# Editing a nanobody against a Mesorhizobium aminotransferase

Target, the aminotransferase: MDRLDLIANAADMGDLLMAELKSLAKRFPFISDVRGKGLLLGAEMVADPDTLRPIAQAKKATQRLLDLAYERGLIIYGRKVKGGVDGDNFMVAPPMIVTREQVGEIVAIIGDSLQALAGELDLPVEG

Starting nanobody binder (both chains are numbered sequentially): QVQLVESGGGSVQPGESLRLSCQASGRLSGGGIMAWYRQAPGKQRELVARIVGAGITRYGDSAWGRFTISRDNTRNTVYLQMTSLNVEDTAVYYCNGGFLDLFSPGGLDDYWGRGTQVTVSS

Computed backbone of the complex, before any changes:
């Protein structure tokens, strides 16, 4: 119990989570940016990573991703802007007691959800 | 309201097979992170198998090579296929299901079934 170093765990698991999210961004090119520090991380989504052209607001990409993750057992959120303003994103902020196993599960669910989203919205996926 | 209902337990001889089923309802219908745990008398509850997302699976050491977890989201059911059973597999098997809720203080929101007894004896 008192050997649990929450600060060290947060740094270690945050680094792991950041690396895994950046790996997902290679697989899912519509992820234009992954940012954050420690266990407070976020990712931006765009239709064209070269021009940063936004995903069409009518597609509701942020909300759909949240729903797909929820269906798969992960509750996350994204910054919602009233009226569907540009800026599709999602946020990943696990607690400081998160384990390496849980980080793996988070990344797996996000990956599965992004795969489903890409299929529904005709977004690119790299092999 | 979430319910997890296990079935398929019973008594078998060493070397035989059993298939456990867990029917999920409420928030867990069609989704969630699902797992099987077991608890033998006098021992701590231990992970048997866990299934995440579309079929990413993990197994506890005692289940290695002998047990398979699977899910049928159209029936809201998770299965545990157990083969090559031995007397050390005798335990109550519990279905567990839940969500990784990254904004909850505990980080986990889960539910447990009442368990189903598996007995392996000569």
């Amino acid at each position: 119990m008192d050997r649990l170093d929450l600060i060290a765990n947060a740094a270690d698991m945050g680094d792991l989570l950041m690396a895994e999210l950046k790996s997902l961004a290679k697989r899912f090119p519509f992820i234009s940016d992954v940012r954050g520090k420690g266990l407070l991380l976020g990712a931006e989504m765009v239709a064209d990573p070269d021009t940063l052209r936004p995903i069409a607001q009518a597609k509701k990409a942020t909300q759909r991703l949240l729903d797909l993750a929820y269906e798969r057992g992960l509750i996350i959120y994204g910054r919602k802007v009233k009226g569907g303003v540009d800026g599709d994103n999602f946020m990943v902020a696990p607690p400081m007691i998160v384990t390496r196993e849980q980080v793996g599960e988070i990344v797996a669910i996000i990956g599965d959800s992004l795969q489903a989203l890409a299929g529904e919205l005709d977004l690119p996926v790299e092999g | 309201q979430v319910q997890l209902v296990e079935s398929g337990g019973g008594s078998v001889q060493p070397g035989e097979s059993l298939r456990l089923s867990c029917q999920a309802s409420g928030r867990l219908s069609g989704g969630g992170i699902m797992a099987w745990y077991r608890q033998a008398p006098g021992k701590q509850r231990e992970l048997v198998a866990r299934i995440v997302g579309a079929g990413i699976t993990r197994y506890g050491d005692s289940a290695w090579g002998r047990f398979t977890i699977s899910r049928d989201n159209t029936r809201n059911t998770v299965y545990l296929q157990m083969t090559s059973l031995n007397v050390e597999d005798t335990a109550v098997y519990y279905c567990n299901g839940g969500f990784l809720d990254l904004f909850s203080p505990g980080g986990l929101d889960d539910y447990w079934g009442r368990g189903t007894q598996v007995t392996v004896s000569s």

All structures and binding outcomes here are computed rather than measured.

## Ile56→Asn and Phe99→His

Good or bad for predicted binding: Ile56→Asn with Phe99→His in the starting binder?

Prediction: Bad. Binder Ile56 in CDR2 originally rests on target Ala108, and Phe99 in CDR3 lies against target Tyr70, Gly73 and Ile75. The edited binder cannot be placed reliably. Reduced nonpolar contact may be responsible, at either site. The starting binder remains the parent sequence, the best design so far and the basis for further edits.

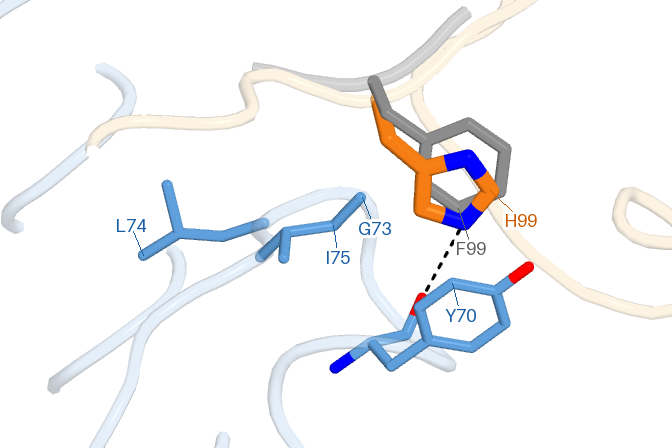
Phe99→His beside target Tyr70, Gly73 and Ile75, with the old side chain gray, the new one orange and target residues blue. Each close-up shows one of several predicted models, with close polar atoms joined by dashes; the discussion ignores those that don't recur across predictions.

## Arg50→Met and Phe103→Tyr

Can Arg50→Met with Phe103→Tyr be regarded as beneficial for modelled engagement of the target?

Prediction: No, the pair is detrimental. Binder Arg50 in CDR2 forms a salt bridge with target Glu105, while Phe103 in CDR3 meets target Ile76 and Tyr77. Methionine removes the charge and tyrosine adds a hydroxyl. Either could explain why this design has no dependable pose, and neither is kept.

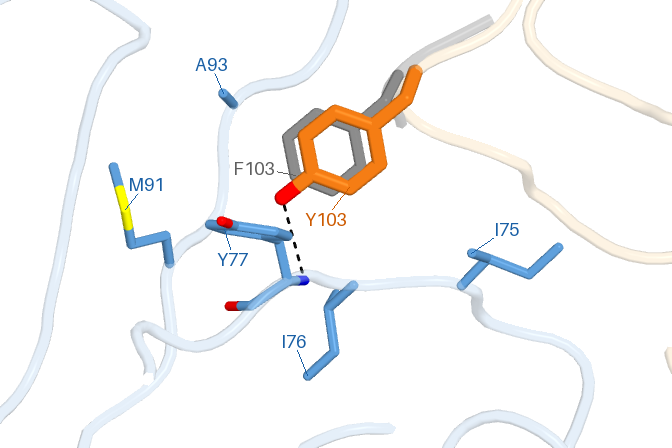
Phe103→Tyr near target Ile75, Ile76 and Tyr77.

## Gly30→Arg, Phe99→Arg and Asp101→Asn

Are Gly30→Arg, Phe99→Arg and Asp101→Asn expected to make this a weaker binder?

Prediction: No, a much stronger one. In the binder's CDR1, Gly30 only grazes target Glu71, whereas Arg30 lies against target Tyr70. Binder Arg99 keeps phenylalanine's contacts and adds a hydrogen bond to the Tyr70 backbone, plausibly because arginine combines a nonpolar stem with a donor tip. Binder Asn101 touches target Ile75 as aspartate does, but without the charge.

Elsewhere, binder Arg27 loses its hydrogen bond to target Tyr70, and binder Leu102 its contact with target Ile106. No single edit can take the credit, and all three enter the parent sequence.

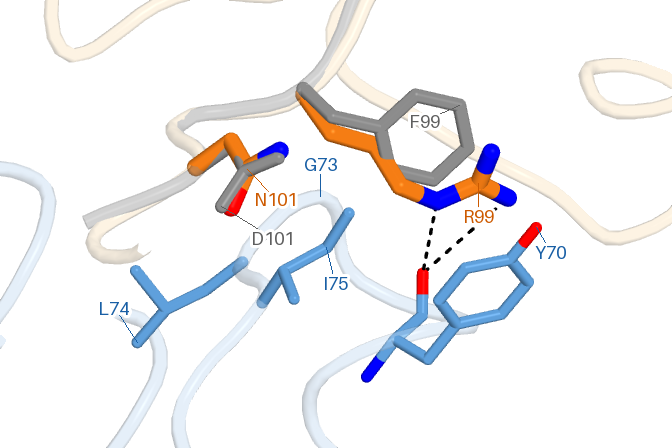
Phe99→Arg and Asp101→Asn beside target Tyr70, Gly73 and Ile75.

## Asn101→Trp, Leu102→Met and Ser104→Gln

Does the design with Asn101→Trp, Leu102→Met and Ser104→Gln enhance predicted binding?

Prediction: No, it greatly reduces binding. Binder Leu102 nestles among target Leu74, Ile76, Val92, Ala93 and Pro94. Nearby, binder Asn101 meets target Ile75 and binder Ser104 skims target Pro95. Bulkier or reshaped side chains may crowd this stretch, although the new contacts are uncertain. The parent sequence stands.

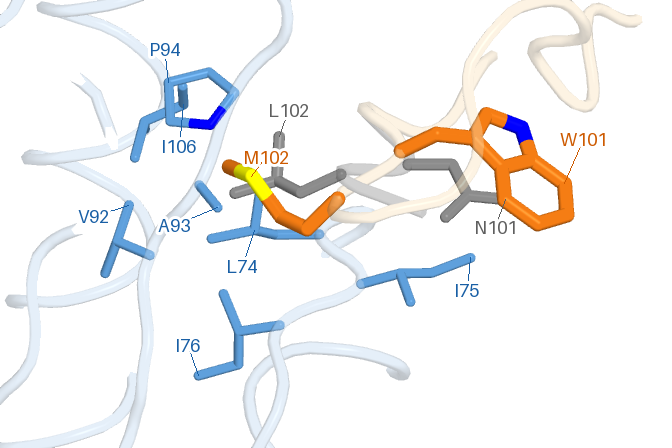
Leu102→Met and Asn101→Trp among target Leu74, Ile75, Ile76 and Val92.

## Arg30→Val and Asp109→Arg

Put plainly, does Arg30→Val with Asp109→Arg help or harm modelled binding?

Prediction: It harms it severely. Binder Arg30 leans on target Tyr70, while binder Asp109 scarcely reaches target Ile75. No clear pose emerges after editing, so the cost could come from the shorter valine or from the charge reversal in CDR3. Both edits are dropped.

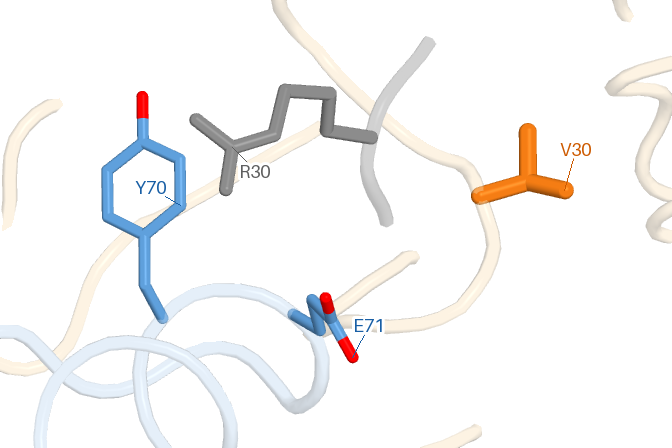
Arg30→Val overlaid on the parent pose, near target Tyr70 and Glu71.

## Ile33→Tyr and Gly53→Met

Is Ile33→Tyr with Gly53→Met a predicted gain in affinity?

Prediction: No, it reduces affinity sharply. Binder Ile33 in CDR1 fits against target Gly73 and Ile109, and Gly53 in CDR2 lies just within reach of target Arg72, Ile109 and Asp112. Both edits add bulk where room may be scarce. The design has no trustworthy placement and is set aside.

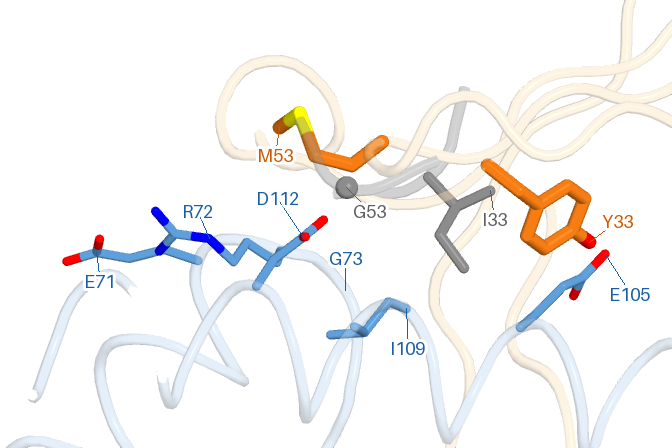
Ile33→Tyr and Gly53→Met near target Arg72, Gly73, Ile109 and Asp112.

## Arg58→Lys and Leu100→Arg

Good or bad for computed binding: Arg58→Lys with Leu100→Arg?

Prediction: Very bad. Binder Arg58 in CDR2 makes a salt bridge with target Glu101. Binder Leu100 in CDR3 pairs its backbone with target Gly73 and Ile75 and touches target Gln102 and Glu105. Lysine's shorter reach or arginine's length at 100 may fit poorly, but the new pose is too uncertain to tell. Neither edit is retained.

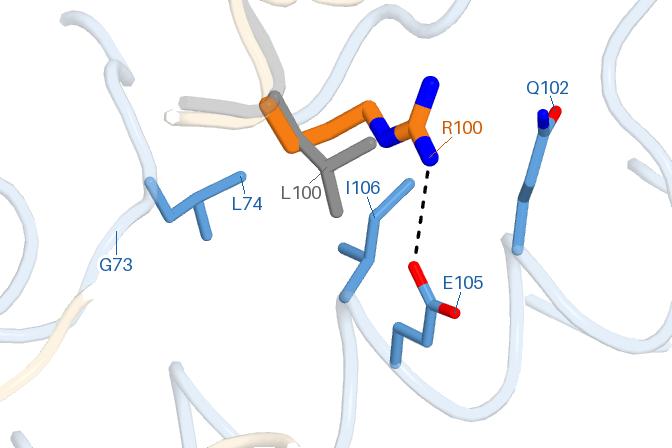
Leu100→Arg beside target Gln102, Glu105 and Ile106.

## Val52→Tyr

Can Val52→Tyr be considered beneficial for predicted engagement?

Prediction: No, it is highly detrimental. Binder Val52 in CDR2 sits against Glu105 and Ile109, one turn apart on a target helix. A large aromatic ring probably overfills this space, and no convincing complex results. The parent sequence keeps valine.

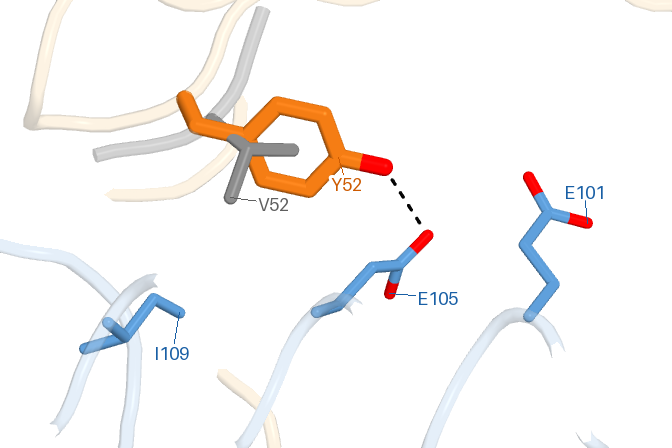
Val52→Tyr near target Glu101, Glu105 and Ile109.

## Leu100→Gly and Leu102→Ile

Are Leu100→Gly and Leu102→Ile expected to make the nanobody a weaker binder?

Prediction: Yes, far weaker. Both binder leucines make backbone hydrogen bonds with target Ile75. Glycine removes the side chain beside target Gln102 and Glu105 and may loosen CDR3, while isoleucine branches nearer the backbone and may fit Leu102's nonpolar site less well. The new pose is unresolved, and both leucines stay.

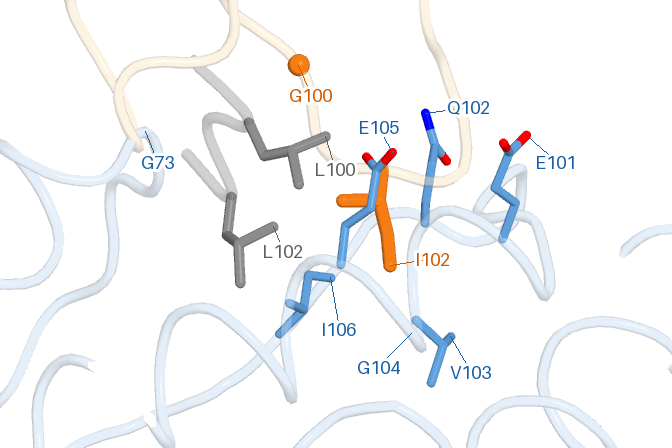
Leu102→Ile and Leu100→Gly superimposed on the parent pose, with target Gly73, Gln102, Glu105 and Ile106.

## Arg50→Ser

Does the Arg50→Ser design enhance modelled binding?

Prediction: No, it reduces binding substantially. Serine is short and neutral, so it cannot reproduce binder Arg50's salt bridge to target Glu105, and the binder's placement becomes unreliable. Made alone, this edit suggests that the charge pair matters. Arginine is retained.

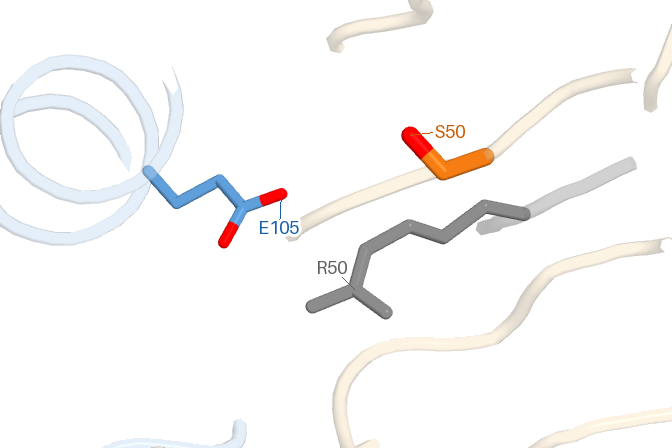
Arg50→Ser with target Glu105.

## Arg27→Val and Leu100→His

In plain terms, does Arg27→Val with Leu100→His help or harm predicted binding?

Prediction: It helps. Binder His100 preserves leucine's backbone bonds to target Gly73 and Ile75 and its contacts with target Gln102 and Glu105. It also reaches target Ile106 and hydrogen-bonds to Glu105, which leucine's side chain cannot do. Binder Ala54 gains contact with target Asp112.

Binder position 27 in CDR1 only brushes target Tyr70 before and after, so histidine is the likelier cause, though it is not tested alone. Both edits join the parent sequence.

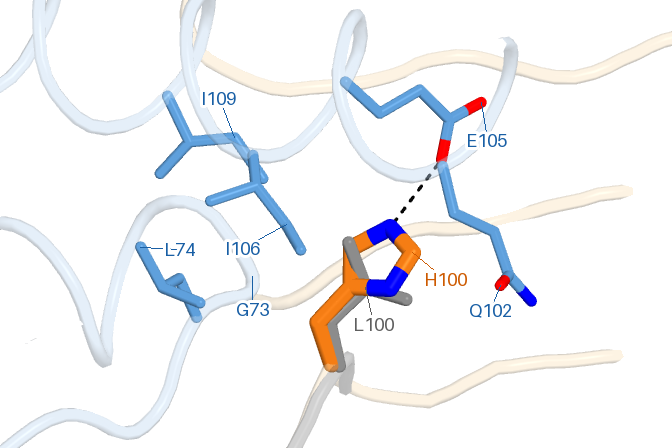
Leu100→His beside target Gly73, Gln102, Glu105 and Ile106.

## Arg99→Thr, His100→Lys and Phe103→Tyr

Do Arg99→Thr, His100→Lys and Phe103→Tyr bring a computed gain in affinity?

Prediction: No, affinity falls steeply. Binder Arg99 and His100 hydrogen-bond to target Tyr70 and Glu105 respectively, and binder Phe103 covers target Ile75, Ile76 and Tyr77. Threonine lacks the reach, lysine lacks the ring and tyrosine adds polarity. Any of these might contribute, and no reliable pose separates them. The parent sequence is unchanged.

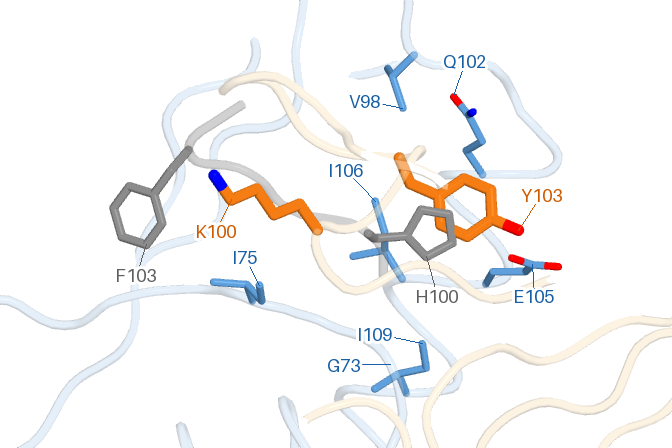
His100→Lys and Phe103→Tyr laid onto the parent pose, with target Ile75, Gln102 and Glu105.

## Arg30→Glu and Phe103→Tyr

Good or bad for expected binding: Arg30→Glu with Phe103→Tyr?

Prediction: Very bad. Glutamate reverses the binder's charge beside target Tyr70, and tyrosine adds a hydroxyl to the ring that meets target Ile75, Ile76 and Tyr77. The design cannot be positioned with confidence and is discarded. Phe103→Tyr recurs in three poorer designs, which casts suspicion on it, but always alongside other edits.

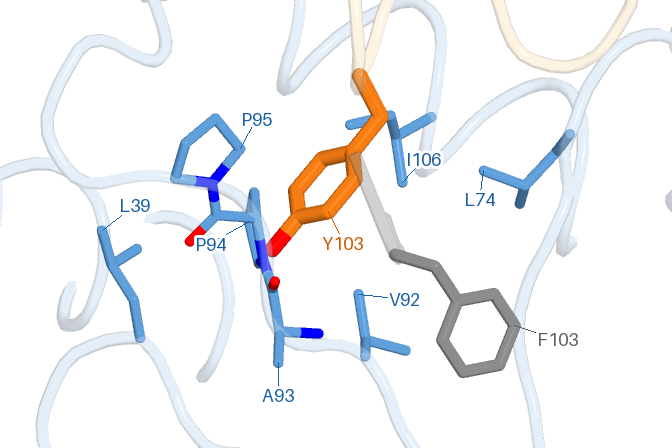
Phe103→Tyr overlaid on the parent pose, with target Leu74, Val92, Ala93 and Pro94.

## Gly53→Arg

Can Gly53→Arg be regarded as beneficial for modelled engagement?

Prediction: No, it is strongly detrimental. In the parent sequence, binder Gly53 now shares a backbone hydrogen bond with target Arg72. Such a close approach may leave no room for a long side chain, consistent with the earlier methionine design. Arginine yields no credible pose, so glycine stays.

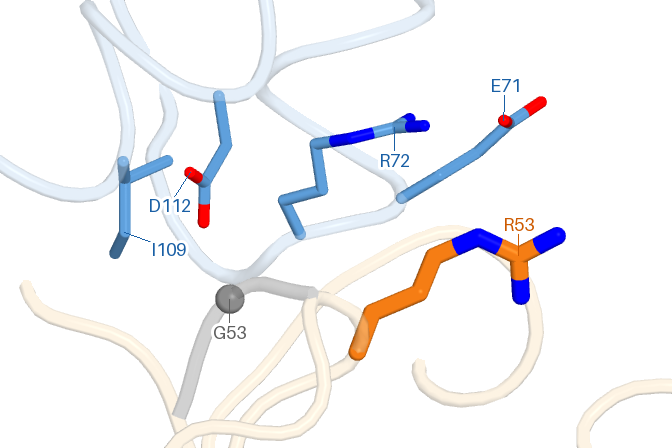
Gly53→Arg superimposed on the parent pose, near target Glu71, Arg72, Ile109 and Asp112.

## Gly106→Ser

Is Gly106→Ser predicted to make this a weaker binder?

Prediction: No, a stronger one. Binder position 106 in CDR3 makes only glancing contact with target Pro95 and Ile97, as either glycine or serine. Elsewhere, binder Arg50 gains packing against target Glu105, and binder Arg30 loses its packing against target Tyr70. These contacts do not clearly explain the gain, though serine might steady the loop. Ser106 enters the parent sequence.

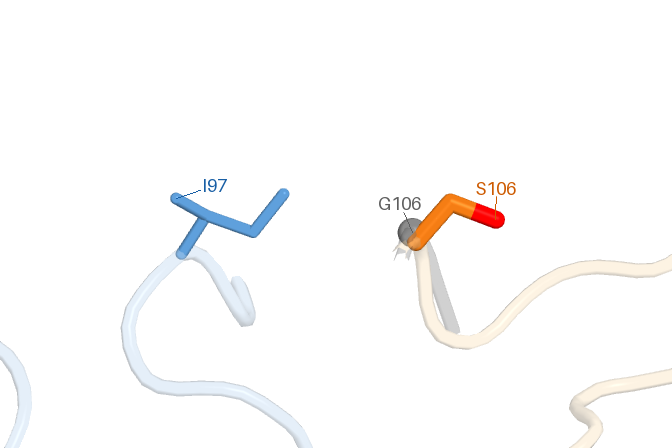
Gly106→Ser near target Ile97.

## Arg50→Tyr

Does the Arg50→Tyr design enhance computed binding?

Prediction: No, it greatly reduces binding. Binder Arg50 both lies against target Glu105 and pairs with its charge, whereas tyrosine leaves the pose undetermined. Tyrosine offers bulk and a hydrogen-bonding group but, like methionine and serine, no positive charge, which is probably what this site needs. The edit is dropped.

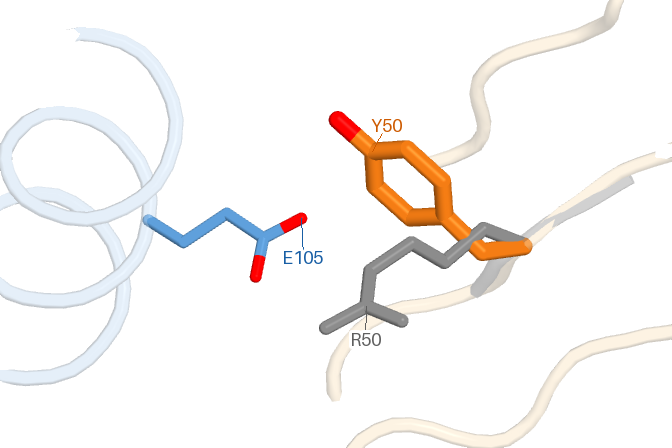
Arg50→Tyr laid onto the parent pose, with target Glu105.

## Val52→Thr, His100→Phe and Leu102→Ile

Simply put, do Val52→Thr, His100→Phe and Leu102→Ile help or harm predicted binding?

Prediction: They harm it greatly. Binder Thr52 keeps valine's contacts with target Glu105 and Ile109. Binder Phe100 retains the backbone bonds and also reaches Ile109, but forfeits histidine's hydrogen bond to Glu105. Binder Ile102 still touches target Ile76 and Ala93 but loses target Leu74, Val92 and Pro94. Binder Ala54 also loses its backbone hydrogen bond to target Asp112.

The missing bonds and the less filled nonpolar site plausibly share the blame. None of the edits is carried forward.

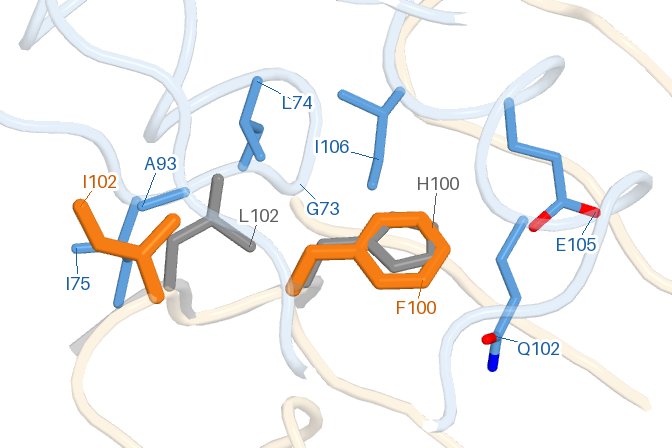
His100→Phe and Leu102→Ile among target Leu74, Ile75, Ala93 and Glu105.

## Asn101→Trp

Is Asn101→Trp expected to be a gain-of-affinity edit?

Prediction: No, it reduces affinity sharply. Binder Asn101 rests on target Ile75, between two binder residues that hydrogen-bond to the Ile75 backbone. Tryptophan gives no dependable pose, perhaps because its bulk disrupts that pairing. Asparagine stays.

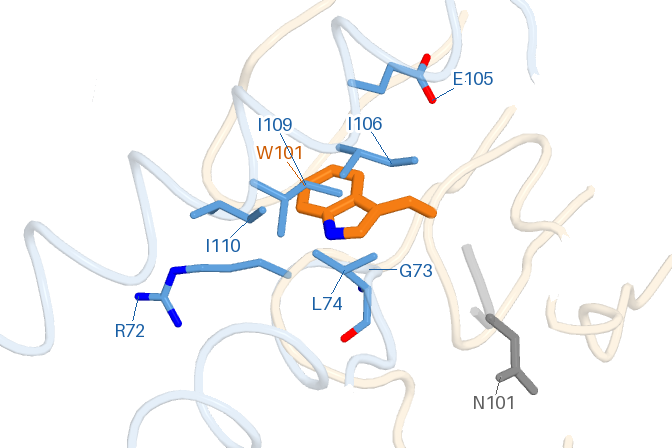
Asn101→Trp overlaid on the parent pose, with target Gly73, Leu74, Ile106 and Ile109.

## The resulting design

The best design overall carries Arg27→Val, Gly30→Arg, Phe99→Arg, Leu100→His, Asp101→Asn and Gly106→Ser. It has a confidently modelled interface and is predicted to bind far better than the starting nanobody.

Final sequence: QVQLVESGGGSVQPGESLRLSCQASGVLSRGGIMAWYRQAPGKQRELVARIVGAGITRYGDSAWGRFTISRDNTRNTVYLQMTSLNVEDTAVYYCNGGRHNLFSPSGLDDYWGRGTQVTVSS

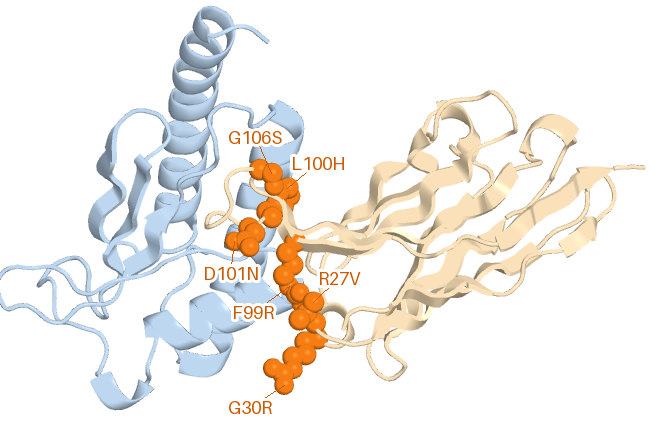
The whole final complex, with the target pale blue, the binder pale orange and side chains that differ from the start as orange spheres.

## What this target wants from a binder

The predictions favor a CDR3 whose backbone pairs with the target loop at Gly73 and Ile75. Along it, they favor arginine at 99 to pack and hydrogen-bond at target Tyr70, histidine at 100 to do both at target Glu105, and a modest side chain such as asparagine at 101. Nonpolar binder Leu102 and Phe103 cover the patch around target Ile76. Several of these preferences rest on combined edits, while the predicted gain from binder Ser106 is isolated but unexplained.

In CDR2, the predictions favor positively charged Arg50 opposite target Glu105, compact Val52 against the helix, and Gly53 beside the backbone of target Arg72. They argue most clearly against neutral replacements at binder position 50 and large side chains at 52, 53 or 101. With less certainty, they also discourage isoleucine at 102 and tyrosine at 103.